The target was a DUF2489 domain-containing protein from Nitrospira, and the sequence used may represent a single domain of it.

Target sequence: MSLPDIIKARKLAELRTVATAMIEDRMHLVEGTRKINRLRFEIDEPGHEVFNAIIAFEDDTEAFPIGKLRAEYEPNHLKRLDDKMNKLIDDCKPDILAACQEILRTFPKGGEV

The binder was a helical miniprotein of 71 residues, starting from this sequence: RRLNDAYANLFRYFVRRLRRILKDNGGDAEEALEKLKRRVRKILPNDPEAAEEMERELDRIFEEARRRRRA

Folding the sequences together gives this model.
């Protein structure tokens, strides 16, 4: 197994971990979407159709602050952004979780014996 | 007309987005529809037939919602 193959296998494992965490409500949906949007490039499958809903949701949510960037926002403005973000999450969650299920079906845990 | 599961997820995503826009947006719904249709093509640049199919369904849903509001 070449070094590129080992790296790709690790990124596929990370992809499955993120998708599973989103399904199990252990990872914020916007956080997980951004991770999957990065990972699709790292596994060399950026155009795979299974990612299309993830790409759409990332595009709709790219302006919302998550993580430490949130500390740079005025509190009332941040609350208004959070209200918009949470409404969008509630509307789209079934479709994003369905996409996560399809990701797990498309990239199953490897066939190593 | 059934798309595969991955295209179906994208289609349902855009349908939900359209329906939210129609519910919340009283005056700018047509502009929002056109913006969604451009996003469909941006995401599916290599499958124009699927993109056109999705756009037609968004148009149908939009026209049905307009008819309902007038009734």
């Amino acid at each position: 197994m070449s070094l590129p193959d080992i790296i790709k296998a690790r990124k596929l494992a990370e992809l499955r971990t993120v998708a599973t965490a989103m399904i199990e409500d252990r990872m914020h949906l916007v956080e997980g979407t951004r991770k999957i949007n990065r990972l699709r490039f790292e596994i060399d499958e950026p155009g795979h159709e299974v990612f299309n809903a993830i790409i759409a949701f990332e595009d709709d949510t790219e302006a919302f602050p998550i993580g430490k960037l949130r500390a740079e926002y005025e509190p009332n403005h941040l609350k208004r952004l959070d209200d918009k973000m949470n409404k969008l999450i509630d509307d789209c969650k079934p479709d994003i979780l369905a996409a996560c299920q399809e990701i797990l079906r498309t990239f199953p845990k490897g066939g190593e014996v | 007309r059934r798309l595969n599961d991955a295209y179906a997820n994208l289609f349902r995503y855009f349908v939900r987005r359209l329906r939210r826009i129609l519910k919340d947006n009283g005056g700018d719904a047509e502009e929002a529809l056109e913006k969604l249709k451009r996003r469909v093509r941006k995401i599916l640049p290599n499958d124009p037939e699927a993109a056109e199919e999705m756009e037609r369904e968004l148009d149908r849903i939009f026209e049905e919602a307009r008819r309902r509001r007038r009734a």

The site lay on the target's helices, where hydrophobic residues such as Ala56, Phe57, Leu88, Cys92 and Ile96 sat among the acidic Glu49, Asp59, Asp60, Asp91, Asp95 and Glu102. The binder met it mainly through its first two helices. Each variant was built from and compared with the current lead, the best design up to that point. All structures were computed, and every change in binding reflects how a structure prediction model rated the interface, not a measurement.

## Variant 1: position 9

Changing asparagine 9 to serine made predicted affinity fall sharply. Asn9, in the binder's first helix, had only grazed target Ala53, Asp95, Ala98, Ala99 and Glu102, yet the serine variant could not be placed reliably on the target. Such light contacts did not explain so large a loss.

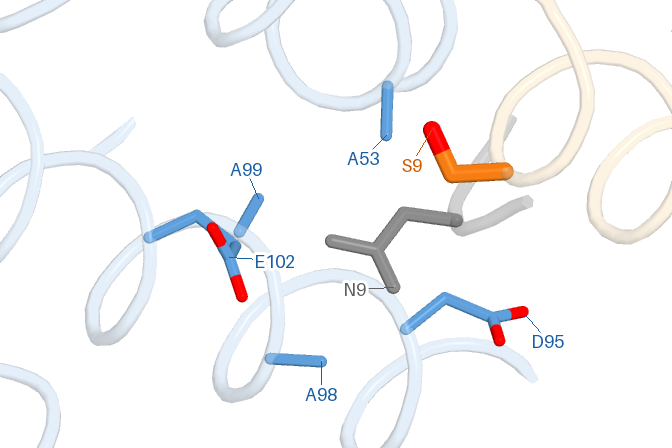
Asparagine 9 (gray) to serine (orange), with target Ala53, Asp95, Ala98, Ala99 and Glu102 in blue. These views use one predicted model apiece and draw its polar contacts as dashes; some don't hold up in repeat predictions, and the text doesn't count them.

## Variant 2: position 24

With aspartate 24 changed to lysine, the design was predicted to bind worse. Binder Asp24, in the first helix, had formed a salt bridge with target Lys87, and after the edit the binding geometry was uncertain. The reversal plausibly turned attraction into repulsion: even on a largely acidic site, the nearest charge matters.

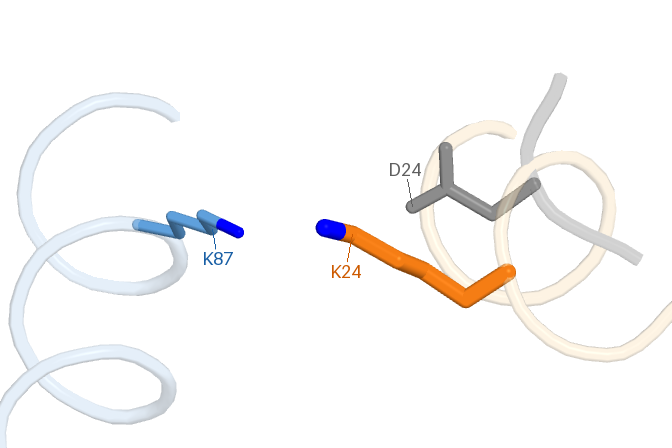
Aspartate 24 to lysine, shown with target Lys87.

## Variant 3: position 13

The edit of tyrosine 13 to glutamate was predicted to destabilize the complex severely. From the first helix, binder Tyr13 had nestled against target Ala56, Phe57, Cys92, Asp95 and Ile96 and hydrogen-bonded to Asp60. No dependable complex emerged for glutamate, probably because it gave up the ring's packing and brought a negative charge near two target aspartates.

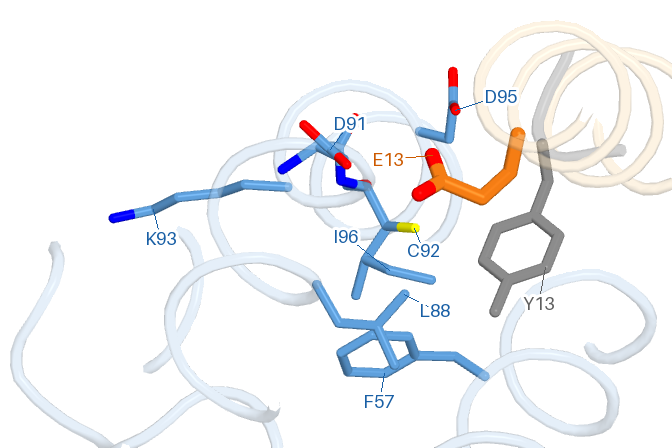
Tyrosine 13 to glutamate, overlaid on the earlier design's pose, with target residues including Phe57, Cys92, Asp95 and Ile96.

## Variant 4: positions 16 and 39

Arginine 16 to glycine and arginine 39 to tryptophan were tried together, and predicted affinity fell steeply. Binder Arg16, in the first helix, had rested against target Pro94 and formed a salt bridge with Asp95. Binder Arg39, in the second, had paired with target Asp59 and Asp60 and hydrogen-bonded to the backbone of Ala56.

The variant had no clear placement. Glycine removes a side chain and can weaken a helix, while tryptophan adds bulk, but the loss could not be assigned to either edit.

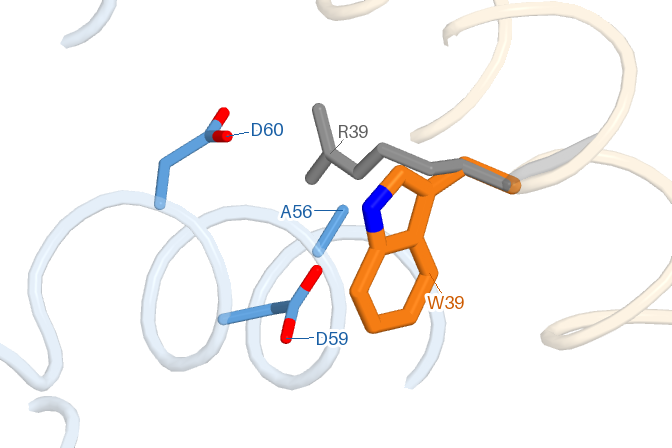
Arginine 39 to tryptophan, overlaid on the earlier design's pose, with target Ala56, Asp59 and Asp60.

## Variant 5: position 39

Changing arginine 39 to tyrosine gave a design predicted to bind far worse. Where arginine had engaged target Ala56, Asp59 and Asp60, the model now found no trustworthy arrangement. Either the lost charge or the poor fit of a rigid ring could have been responsible.

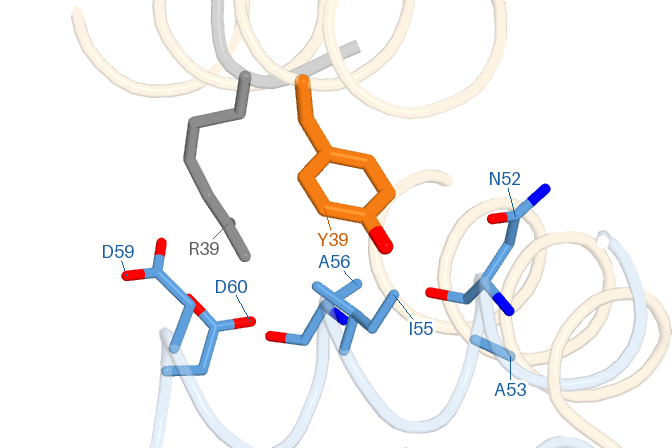
Arginine 39 to tyrosine, overlaid on the earlier design's pose, with target residues including Ile55, Ala56, Asp59 and Asp60.

## Variant 6: position 39

The edit of arginine 39 to asparagine left predicted affinity about the same, and the starting design remained the current lead. Asparagine traded arginine's contacts for a hydrogen bond to target Asp59. Nearby, binder Lys42 gained a salt bridge to that aspartate, and binder Ile43 reached target Ile55. Contacts with target Glu49 and Ile96 were lost, as was a like-charge approach to Glu102.

A positive charge at position 39 was therefore dispensable, perhaps because Lys42 compensated. This suggested that tyrosine's problem had been its size or shape.

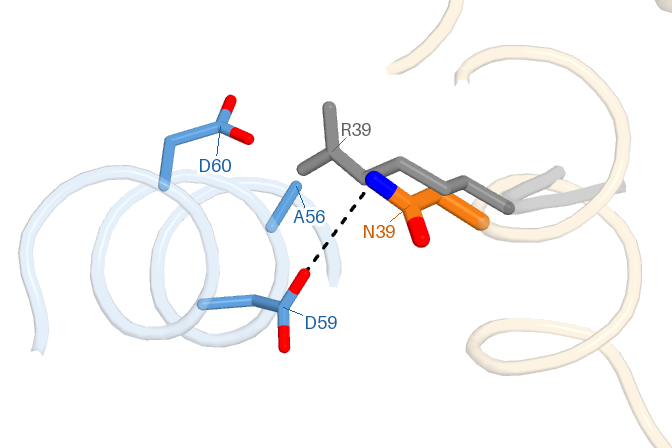
Arginine 39 to asparagine, shown with target Ala56, Asp59 and Asp60.

## Variant 7: position 7

When tyrosine 7 was changed to asparagine, predicted affinity rose, and the variant became the current lead. Binder Tyr7, early in the first helix, had leaned on target Glu49, whereas asparagine only brushed Glu49 and Asn52. A small polar side chain may have suited this polar patch better than a ring, although the contacts alone did not account for the gain.

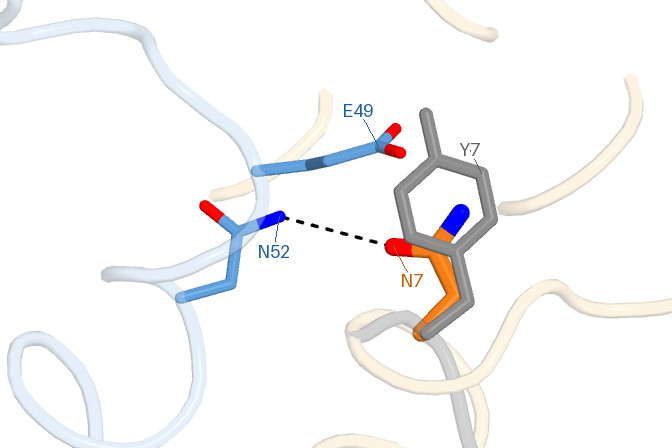
Tyrosine 7 to asparagine, shown with target Glu49 and Asn52.

## Variant 8: position 10

Changing leucine 10 to phenylalanine was predicted to destabilize the complex. Both side chains lay against target Asn52 from the binder's first helix, so the contacts offered no clear cause. The larger ring found no new partner and may simply have fitted less comfortably.

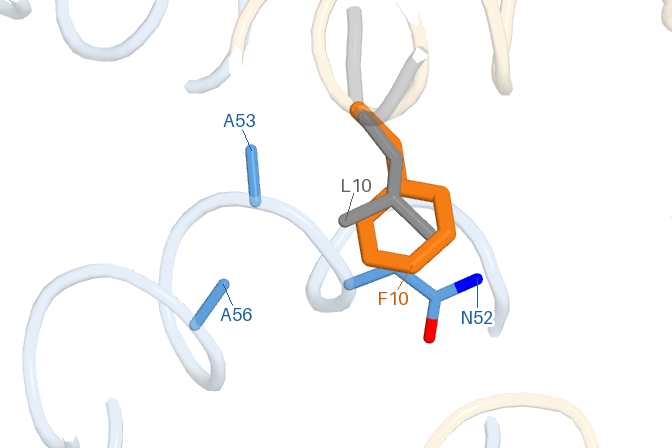
Leucine 10 to phenylalanine, shown with target Asn52, Ala53 and Ala56.

## Variant 9: position 43

With isoleucine 43 changed to alanine, predicted affinity fell a long way. In the current lead, this second-helix residue had covered target Asn52, Ile55 and Ala56, but alanine scarcely reached Asn52. Binder Arg39 also lost its hydrogen bond to the target's Ala56 backbone. A new salt bridge from binder Lys42 to target Asp59 apparently could not make up for the missing packing.

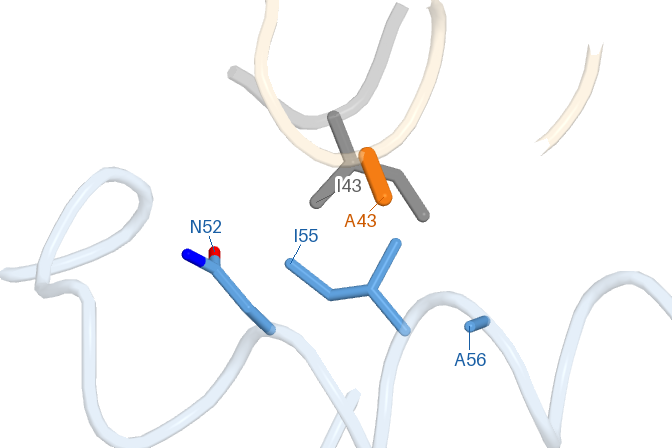
Isoleucine 43 to alanine, shown with target Asn52, Ile55 and Ala56.

## Variant 10: position 4

The edit of asparagine 4 to serine gave a design predicted to bind better, and it was carried forward alongside Asn7. Both residues hydrogen-bonded to target Glu49 from the loop before the binder's first helix. Serine might have offered better geometry or capped the helix more suitably, but the unchanged contact left the reason open.

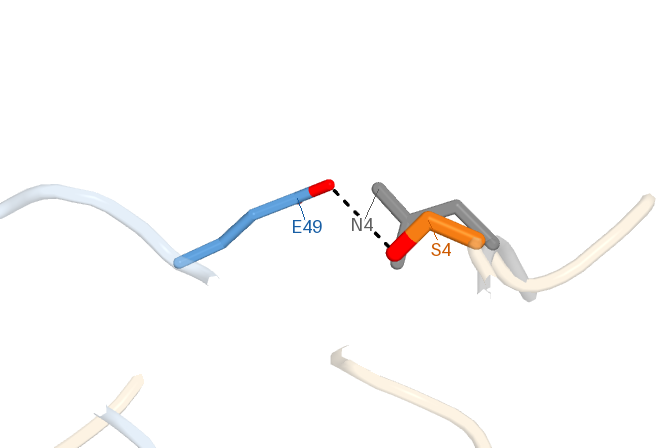
Asparagine 4 to serine, shown with target Glu49.

## Variant 11: position 17

Changing arginine 17 to lysine made predicted affinity fall. Lysine preserved the first helix's salt bridge to target Asp60, but lay against that aspartate and gave up arginine's packing with Leu88. Binder Ile43 also lost touch with target Ile55. Charge alone seemed insufficient here, with arginine's longer reach and flat end probably contributing too.

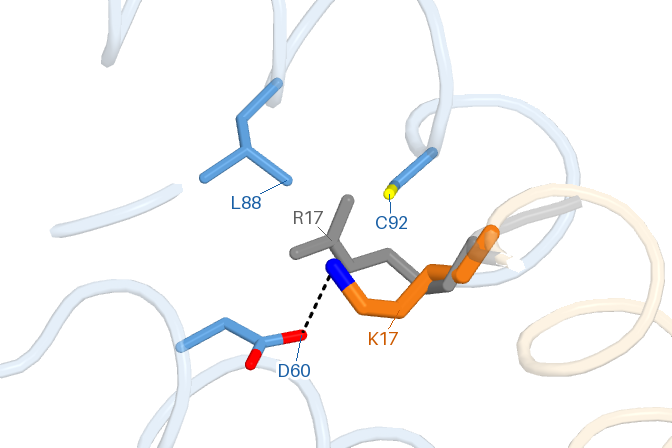
Arginine 17 to lysine, shown with target Asp60, Leu88 and Cys92.

## Variant 12: position 6

With alanine 6 changed to glycine, the design was predicted to bind about as well as the current lead, which stayed in place. Binder Ala6, near the start of the first helix, had rested on target Glu49, while glycine only skimmed Glu49 and Val50. Binder Arg20 shifted its packing from target Lys87 to Asp91, and binder Arg12 lost a salt bridge to target Asp95. These changes were presumably minor or offset one another.

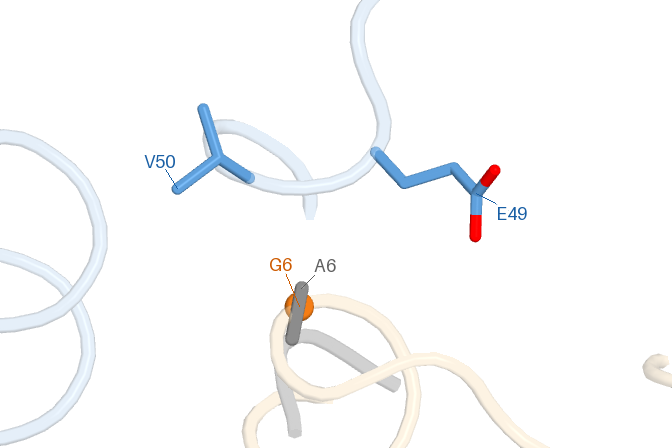
Alanine 6 to glycine, shown with target Glu49 and Val50.

## Variant 13: position 12

After the edit of arginine 12 to phenylalanine, predicted affinity held roughly steady, and the edit was not kept. Arginine's salt bridge from the first helix to target Asp95 gave way to a glancing contact. The bridge seemed to add little, possibly because binder Arg16 could pair with the same aspartate.

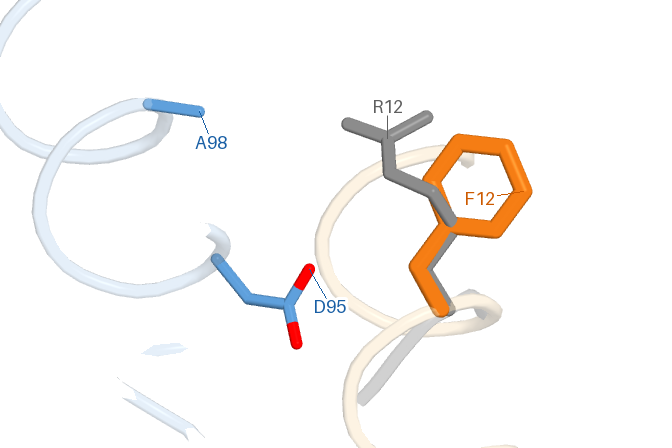
Arginine 12 to phenylalanine, shown with target Asp95 and Ala98.

## Variant 14: position 13

Changing tyrosine 13 to arginine was predicted to destabilize the complex greatly. Tyrosine had lain among target Ala56, Phe57, Cys92, Asp95 and Ile96 while bonding to Asp60, and with arginine the binder's position became unreliable. Both charges had now fared badly here, suggesting that this partly hydrophobic spot favored a neutral ring despite its acidic surroundings.

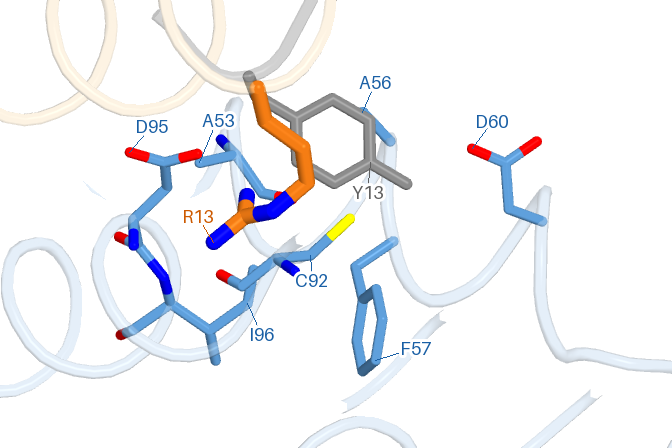
Tyrosine 13 to arginine, overlaid on the earlier design's pose, with target residues including Phe57, Asp60, Cys92 and Ile96.

## Variant 15: positions 6 and 54

Alanine 6 to glycine and methionine 54 to isoleucine were combined, and predicted affinity rose, so both entered the current lead. Glycine replaced alanine's packing against target Glu49 with faint contacts to Glu49, Val50 and Asn52, and binder Arg20 gained packing against target Asp91. Position 54, in the binder's third helix, made no consistent target contact with either side chain.

Since the glycine edit alone had been neutral on the same lead, the gain appeared to need Ile54, by itself or together with Gly6. An effect on the binder's own fold was one possible explanation.

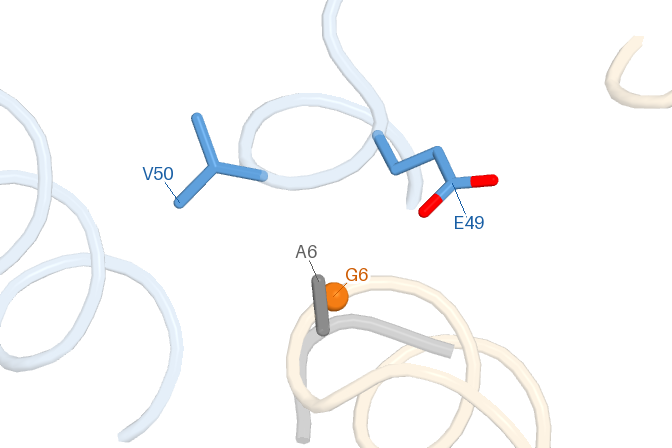
Alanine 6 to glycine, shown with target Glu49 and Val50.

## Variant 16: position 5

The edit of aspartate 5 to proline was predicted to stabilize the complex and was kept. Binder Asp5 had formed a salt bridge with target Arg105 but also pressed against the like-charged Glu102. Proline retained only the packing against Glu102. Relief of repulsion may have outweighed the lost bridge, and proline is often well accommodated at the start of a helix, where this residue sat.

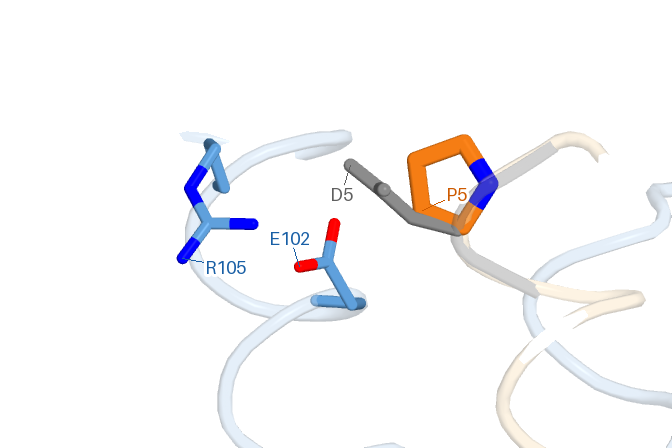
Aspartate 5 to proline, shown with target Glu102 and Arg105.

## The final design and what the target favored

Variant 16 was the best overall and was predicted to bind far better than the starting design. It carried Ser4, Pro5, Gly6, Asn7 and Ile54.

Final sequence: RRLSPGNANLFRYFVRRLRRILKDNGGDAEEALEKLKRRVRKILPNDPEAAEEIERELDRIFEEARRRRRA

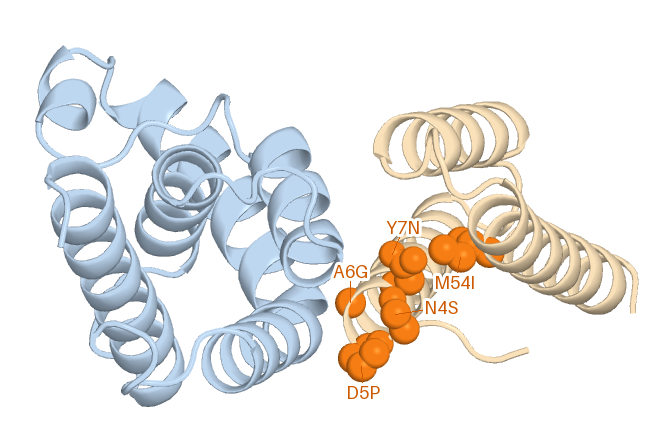
The whole final complex, with the target pale blue, the binder pale orange and side chains that differ from the start as orange spheres.

The predictions favored keeping the center of the interface intact. Binder Tyr13 supplied a neutral ring against the target's hydrophobic residues and a hydrogen bond to Asp60, while binder Ile43 supplied hydrophobic bulk over target Asn52, Ile55 and Ala56. Binder Arg16, Arg17, Arg20 and Arg39 paired with the target's aspartates. Within the binder, arginine was preferred to lysine at 17, leucine to phenylalanine at 10 and asparagine to serine at 9, and position 39 accepted asparagine as well as arginine.

Near target Glu49 and Glu102, the predictions favored compact, uncharged residues. In the final model, binder Ser4 and Asn7 hydrogen-bonded to target Glu49 and Asn52, respectively, and binder Pro5 lay against target Glu102. The predictions argued against giving the binder either charge at 13, an aromatic ring at 39, a side chain as small as alanine at 43, or a charge matching its target neighbor, as with lysine at 24 or aspartate at 5.